Mutating a nanobody against a GIY-YIG domain-containing protein

Target, a GIY-YIG domain-containing protein from Alphaproteobacteria: MLVFSRQPRGRNRSNLDLSQLQRRGQNFVYIIGSNDGGIWRSYVGWTIDLEARLDAHNTGKGAKSTRGRHWQLLYAEKHPTRGEAMSREWHLKRDRIFRKAVLPT

Starting nanobody, numbered sequentially along its chain: EVQLVESGGGLVQAGGSLRLSCAASGFTGSFNQATWYRQAPGKEREWVAAILSGGNTLYADSVKGRFTISRDNSKNTVYLQMNSLKPEDTAVYYCNVQLYTSSGRLSDYWGQGTQVTVSS

This is the structural model for those sequences.
């Protein structure tokens, strides 16, 4: 039942709708972590291109606070709009309990 | 190919409970993160809960203490136990699983959704 890709009333609308649904979730809120001597540090951000953003952090082209460390993806969320992702990022940056819960144990 | 099948939705009175399941098939190994999202009529999709490969669990403030996410790696299945349900929990619930490559490339998969309706 690809029906919920929604066999659309028309030609390839189910395939088009599935592609649009997948693209709609491209606003990422993410947490990356760096382990240096057994001590974890985390960074919260948002992006439309997670792979490129991780590479930027790891090549010194990300935020100033991420320079000089190796970062790995620990957590990601998808949000349908830029506004929702930015709002979520703002709250998540300030959520110490959440950020600690994401860190590997 | 990877397939996700959600189940366990339905109609329940406020204060009741439901257990959602999300069964994943079509890949070897386990996923890095599984996440439940929900979407109420006329609203944007909302993040609800996540479980990480190491077992850590994370919850939206609106569901903390009422919902529990868990996983069974032997069945590649993720569960959402929903207790003390409220009419505000009425939504289509979507399961999302994520896999990460060494380059940070994220591949994710979505189920079709399962309807949860909580009557007052």

All structures and binding effects here were computed, so experiments might show something different.

1. The first step made Q33E, Y100L and L106R in the starting nanobody, which served as the template, or best design so far. Predicted binding deteriorated sharply, and the variant could not be reliably placed on the target. In the template, Q33 (CDR1) lay against target Y75 and hydrogen-bonded to the backbone of target A76. In CDR3, Y100 met target L73, and L106 met target F28 and L50. Charges beside these largely nonpolar partners may have been costly.

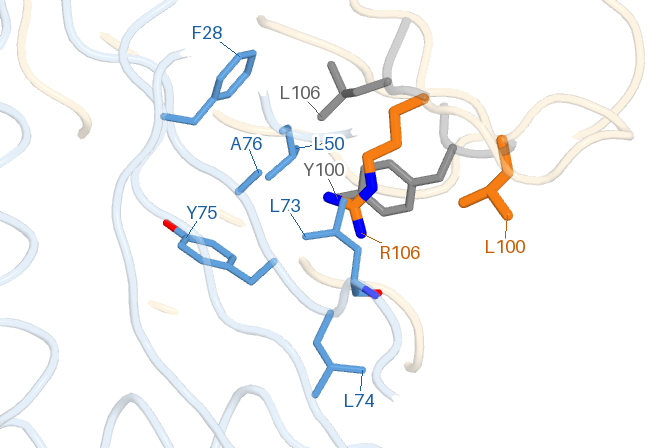
L106R and Y100L overlaid on the template's pose near target F28, L50 and L73, with old side chains gray, new ones orange and target residues blue. The close-ups each come from a single predicted structure, whose polar contacts are dashed; a bond that most other predictions lack is treated as absent in the text.

2. The binder bearing N56G, T57Y and L106V was predicted to engage the target far less tightly than the template, with no dependable pose. In CDR2, N56 had hydrogen-bonded to the backbone of target A101 and L103, while T57 had no lasting contact. Glycine offers no side chain for such bonds, and valine may have fallen short of target F28 and L50.

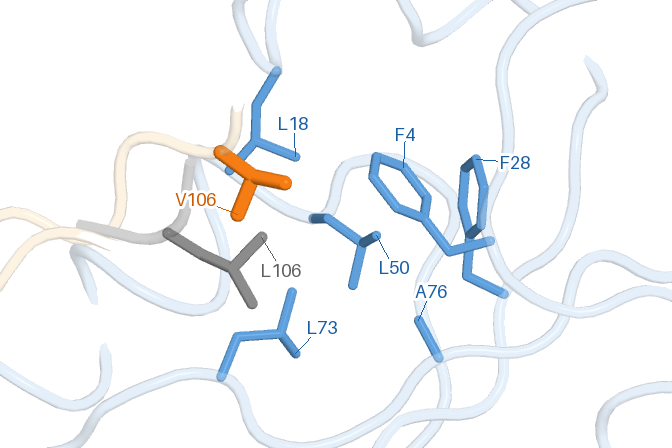
L106V with target F28, L50 and L73.

3. The L52V, G104L and D108L variant was predicted to bind much less avidly than the template, and its position was uncertain. L52 (CDR2) had rested on target V102, and G104 (CDR3) had only grazed target E51 and L54. D108 (CDR3) had formed a salt bridge with target K78, which leucine cannot do, though that loss was not tested alone.

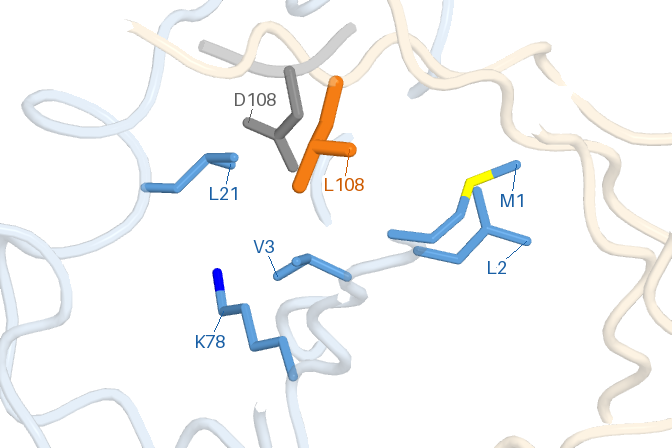
D108L with target K78 and L21.

4. With L106I and D108E, predicted binding deteriorated. I106 kept target F28 and L50 and added L73, E108 preserved the salt bridge to target K78, and framework Y37 gained contact with that lysine. These contacts did not explain the decline. The template stayed unchanged.

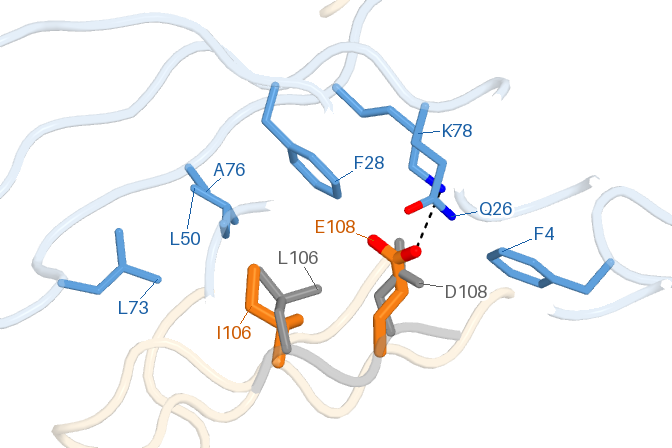
L106I and D108E with target F28, L50, L73 and K78.

5. Carrying L58F and S103V, the binder was expected to hold the target far less tightly than the template, and no trustworthy complex emerged. L58 (CDR2) had nestled among target Y75, F98, A101 and V102, whereas S103 (CDR3) merely brushed target E51 and L54. A rigid ring may have fitted the leucine's hydrophobic site poorly.

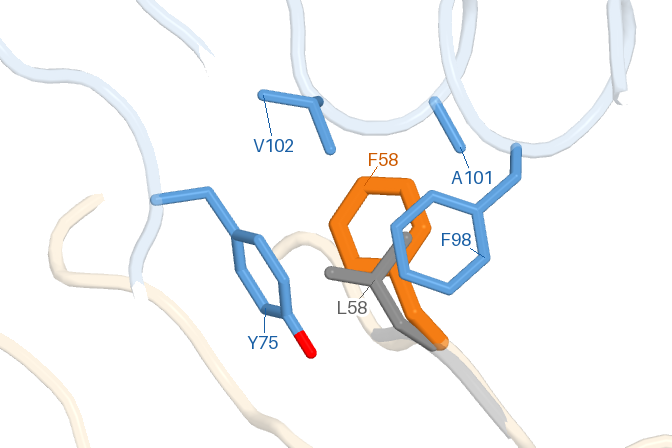
L58F overlaid on the template's pose, with target Y75, F98, A101 and V102.

6. The N56F and G104N variant was computed to bind far less avidly than the template and had no reliable placement. Phenylalanine could not reproduce the hydrogen bonds from N56 to the target backbone, and asparagine added bulk where G104 skimmed target L54. Either might have been responsible.

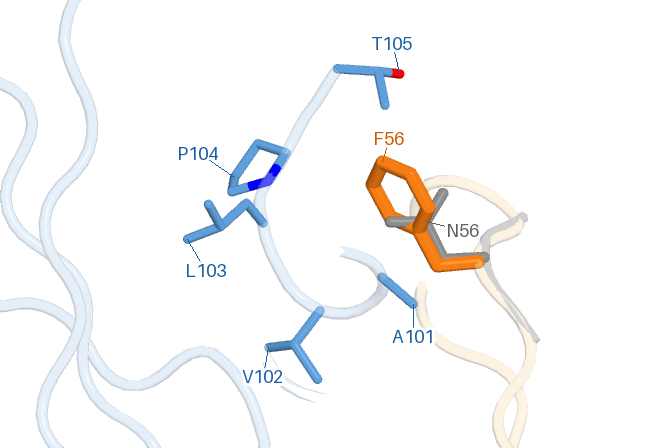
N56F overlaid on the template's pose, with target A101, V102 and L103.

7. For L58F, R105D and L106F, the takeaway was a steep fall in predicted binding, without a credible pose. R105 (CDR3) had formed a salt bridge with target E51, so aspartate would bring like charges together. The two phenylalanines also enlarged side chains that were already in contact with the target.

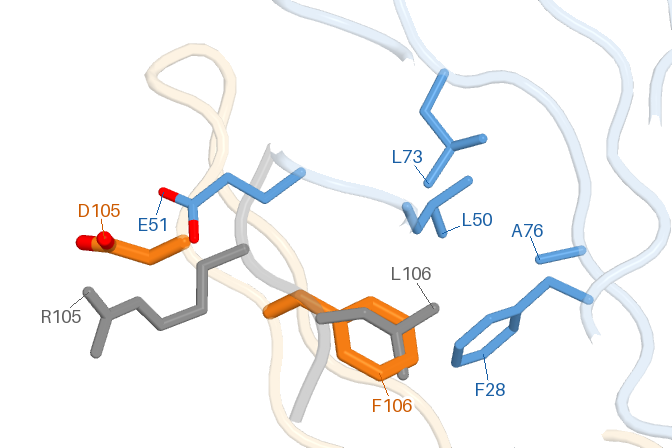
L106F and R105D overlaid on the template's pose, with target F28, L50 and E51.

8. The binder bearing Q33A, Y100K and D108Q was predicted to engage much less tightly than the template, and its pose was unresolved. Each mutation plausibly cost something. Alanine could not hydrogen-bond like Q33, lysine brought charge toward target L73, and glutamine lacked the charge that paired with target K78.

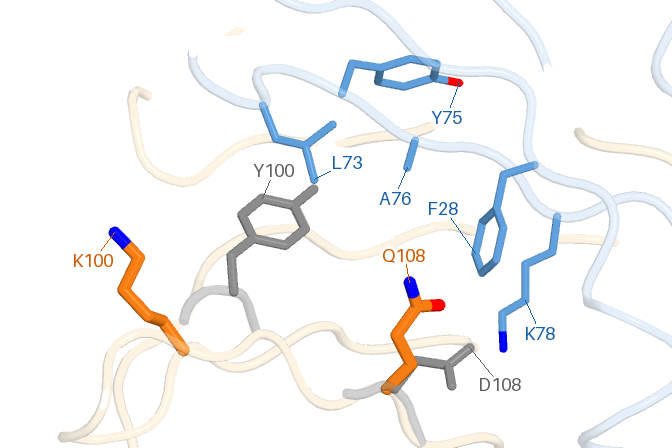
D108Q and Y100K overlaid on the template's pose, with target L73, Y75 and K78.

9. The N56W, Q98M and G104I variant was expected to bind far less avidly than the template, again without a dependable pose. Q98 (CDR3) and G104 had been only marginally involved, the former near target A76. Tryptophan, like glycine and phenylalanine before it, may have been a poor substitute for the compact polar N56.

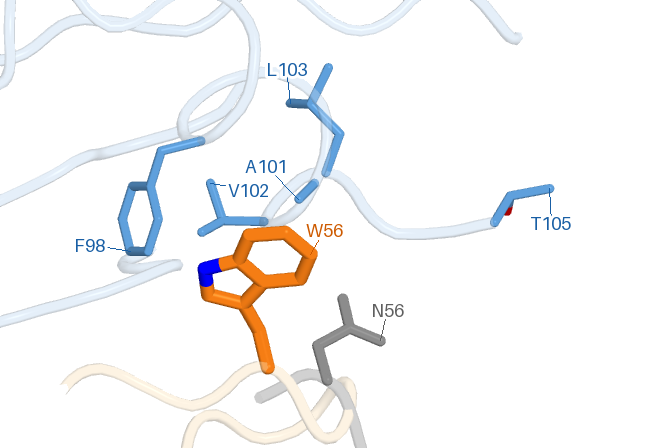
N56W with target F98, A101 and L103.

10. With A50M, L58W and S103N, predicted binding dropped heavily and the model could not settle on a complex. A50 (CDR2) had just reached target Y75, which L58 also touched. Enlarging both may have crowded that tyrosine, although the share of S103N was unknown.

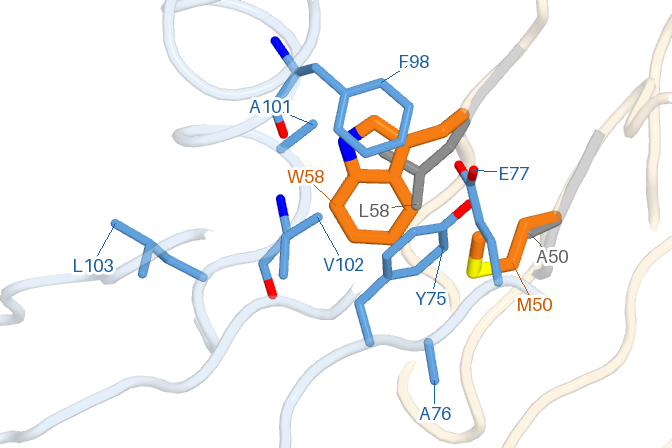
L58W and A50M overlaid on the template's pose, with target Y75, F98 and V102.

11. Given L52V, L58N and L106V, the binder was predicted to grip far less tightly than the template, with no convincing pose. Leucines that had met nonpolar target surface all became shorter or polar. Together with the aromatic replacements, this suggested that position 58 needed both leucine's shape and its hydrophobicity.

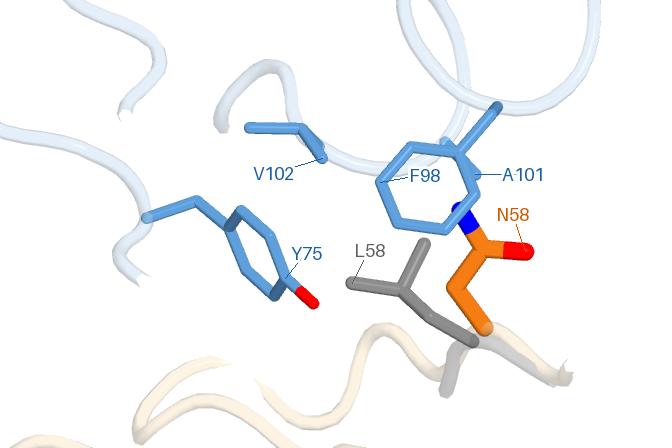
L58N overlaid on the template's pose, with target Y75, F98, A101 and V102.

12. The Y100F, G104Y and D108N variant was expected to bind much less avidly than the template and could not be placed with certainty. It removed a hydroxyl from the residue touching target L73, added a large ring near target L54, and neutralized the partner of target K78. The starting nanobody remained the template.

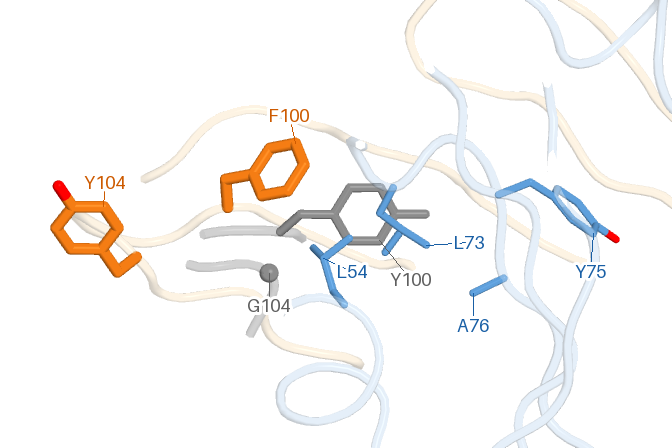
G104Y and Y100F overlaid on the template's pose, with target L54, L73 and Y75.

13. With Y100W, S107W and D108E, predicted binding improved. The pose shifted, and where Y100 had touched only target L73, W100 stretched along L73, L74 and Y75 and hydrogen-bonded to the L73 backbone. An indole supplies both a broad face and an NH donor, making it a plausible contributor. E108 retained the salt bridge, while position 107 (CDR3) still had no stable contact. This variant became the template.

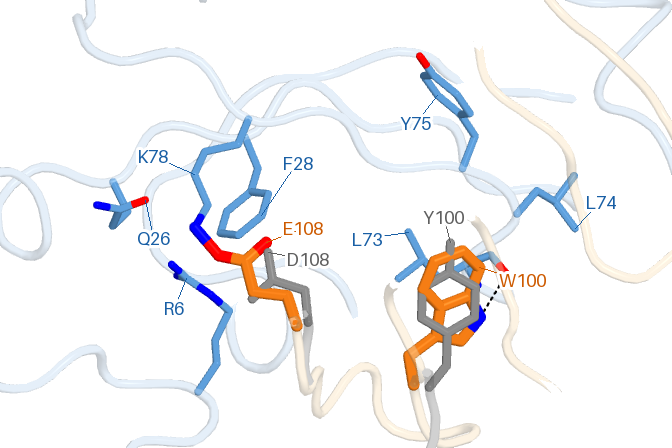
Y100W and D108E with target L73, L74, Y75 and K78.

14. The binder bearing G104N and L106I was predicted to engage more tightly than the new template. Unlike the glycine, N104 sat against target L54 and hydrogen-bonded to the backbone of target W71 and L73. I106 gave up target F28, kept L50, and gained L73 and E51, including a backbone hydrogen bond to the latter. As the pose shifted, binder Q98 gained a bond to the target A76 backbone, while binder W100 and S103 lost their bonds to target L73 and E51. Both mutations had appeared in poorer variants, so their value probably depended on context. Both were carried forward.

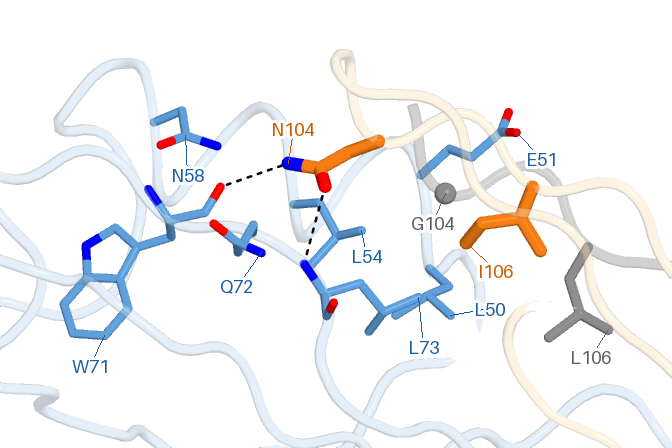
L106I and G104N with target L50, E51, L54, W71 and L73.

15. The N56S, Q98M and L99R variant was predicted to bind more avidly than the template. The smaller S56 kept the hydrogen bond to the target A101 backbone, M98 traded its bond to target A76 for nonpolar contact, and position 99 (CDR3) stayed without a steady partner. With another shift, W100 recovered its bond to target L73 but left Y75, and binder R105 no longer lay against target E51. No mutation could be credited alone, and all three entered the template.

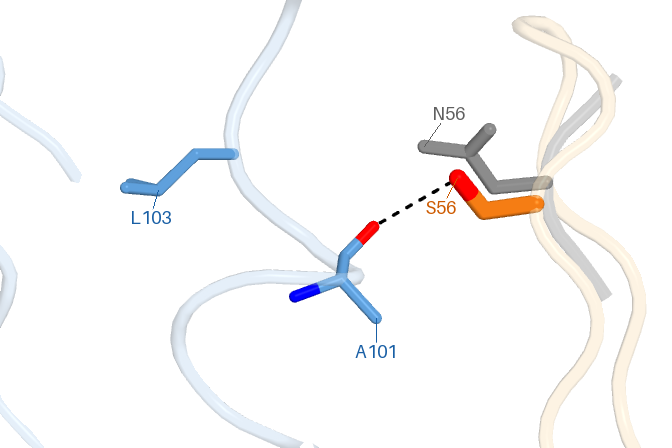
N56S with target A101 and L103.

16. For Q33Y, S56I and W100F, predicted binding deteriorated greatly, and the binder adopted a different pose. Y33 still touched target Y75, F100 still touched target L73 and L74, and I56 met target I97, F98 and A101. However, each position lost its hydrogen bond to the target backbone, suggesting that nonpolar contact could not replace those anchors. The variant was set aside.

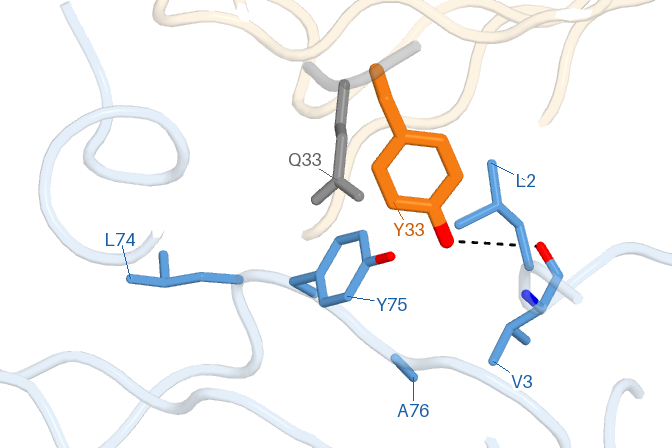
Q33Y with target L74, Y75 and A76.

17. With S56T, S102R and Y109N, the binder was expected to engage about as tightly as the template. In a shifted pose, T56 kept the hydrogen bond to target A101 and added contact there, consistent with a small hydroxyl side chain sufficing. In CDR3, R102 only skimmed target H70, much as serine had, and N109 came faintly within reach of target S5, where tyrosine had no steady contact. The template was retained.

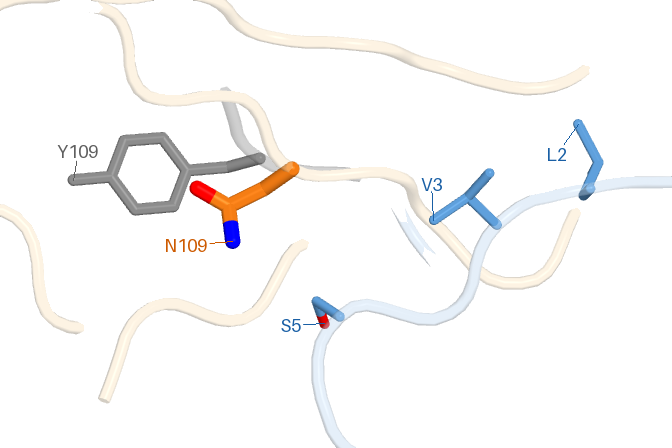
Y109N with target L2, V3 and S5.

18. The S102L, I106E and E108D variant was predicted to bind less avidly than the template. The pose shifted, and E106 lost the isoleucine's contacts with target L50, E51 and L73, perhaps because a carboxylate suited neither the leucines nor the neighboring acid. D108 kept the salt bridge but no longer lay along target K78, and L102 had no lasting contact. These mutations were dropped.

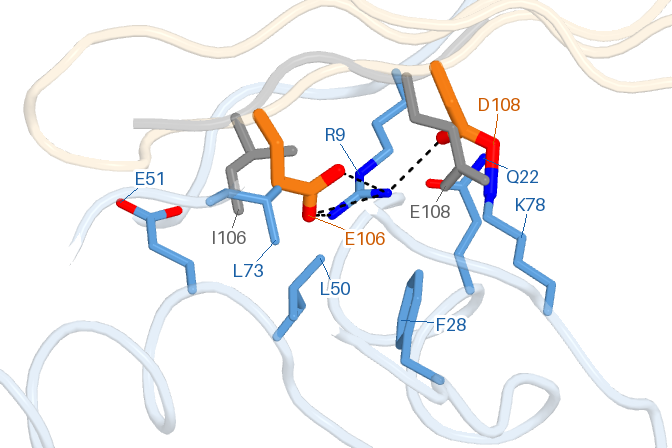
E108D and I106E with target L50, E51, L73 and K78.

The best design came from step 15 and carried N56S, Q98M, L99R, Y100W, G104N, L106I, S107W and D108E. Its modelled interface was confident, and its predicted binding was far better than that of the starting nanobody.

Final sequence: EVQLVESGGGLVQAGGSLRLSCAASGFTGSFNQATWYRQAPGKEREWVAAILSGGSTLYADSVKGRFTISRDNSKNTVYLQMNSLKPEDTAVYYCNVMRWTSSNRIWEYWGQGTQVTVSS

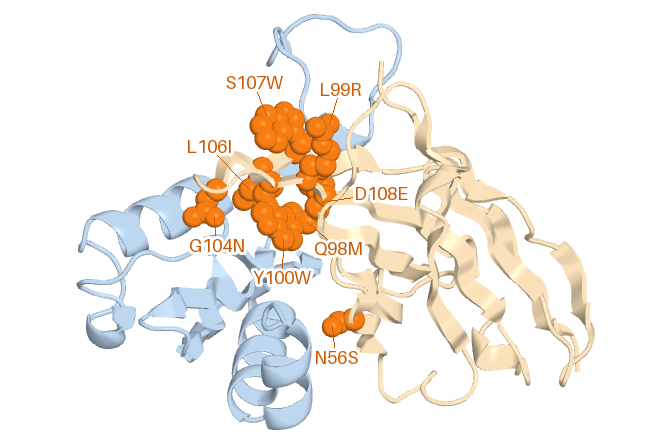
The final complex, with the target pale blue, the binder pale orange and the mutated side chains as orange spheres.

The predictions favored a binder that combined hydrogen bonds to the target backbone, from W71 to K78, with well-fitted hydrophobic contacts. Binder Q33, Y37, W100 and N104 supplied those bonds, while M98 covered target A76. On the target's helices, the predictions favored isoleucine at binder position 106 against L50, leucines at 52 and 58 around V102 and F98, and a small polar residue at 56 for the A101 backbone. Framework W47 lay against target Y75, and an acid at binder position 108 paired with target K78.

The predictions disfavored variants that replaced L58, put glycine or a large nonpolar residue at binder position 56, charged position 106 or neutralized position 108. Since mutations always came in groups, these preferences remained inferences, and a mutation from a poor combination could still belong in a better one.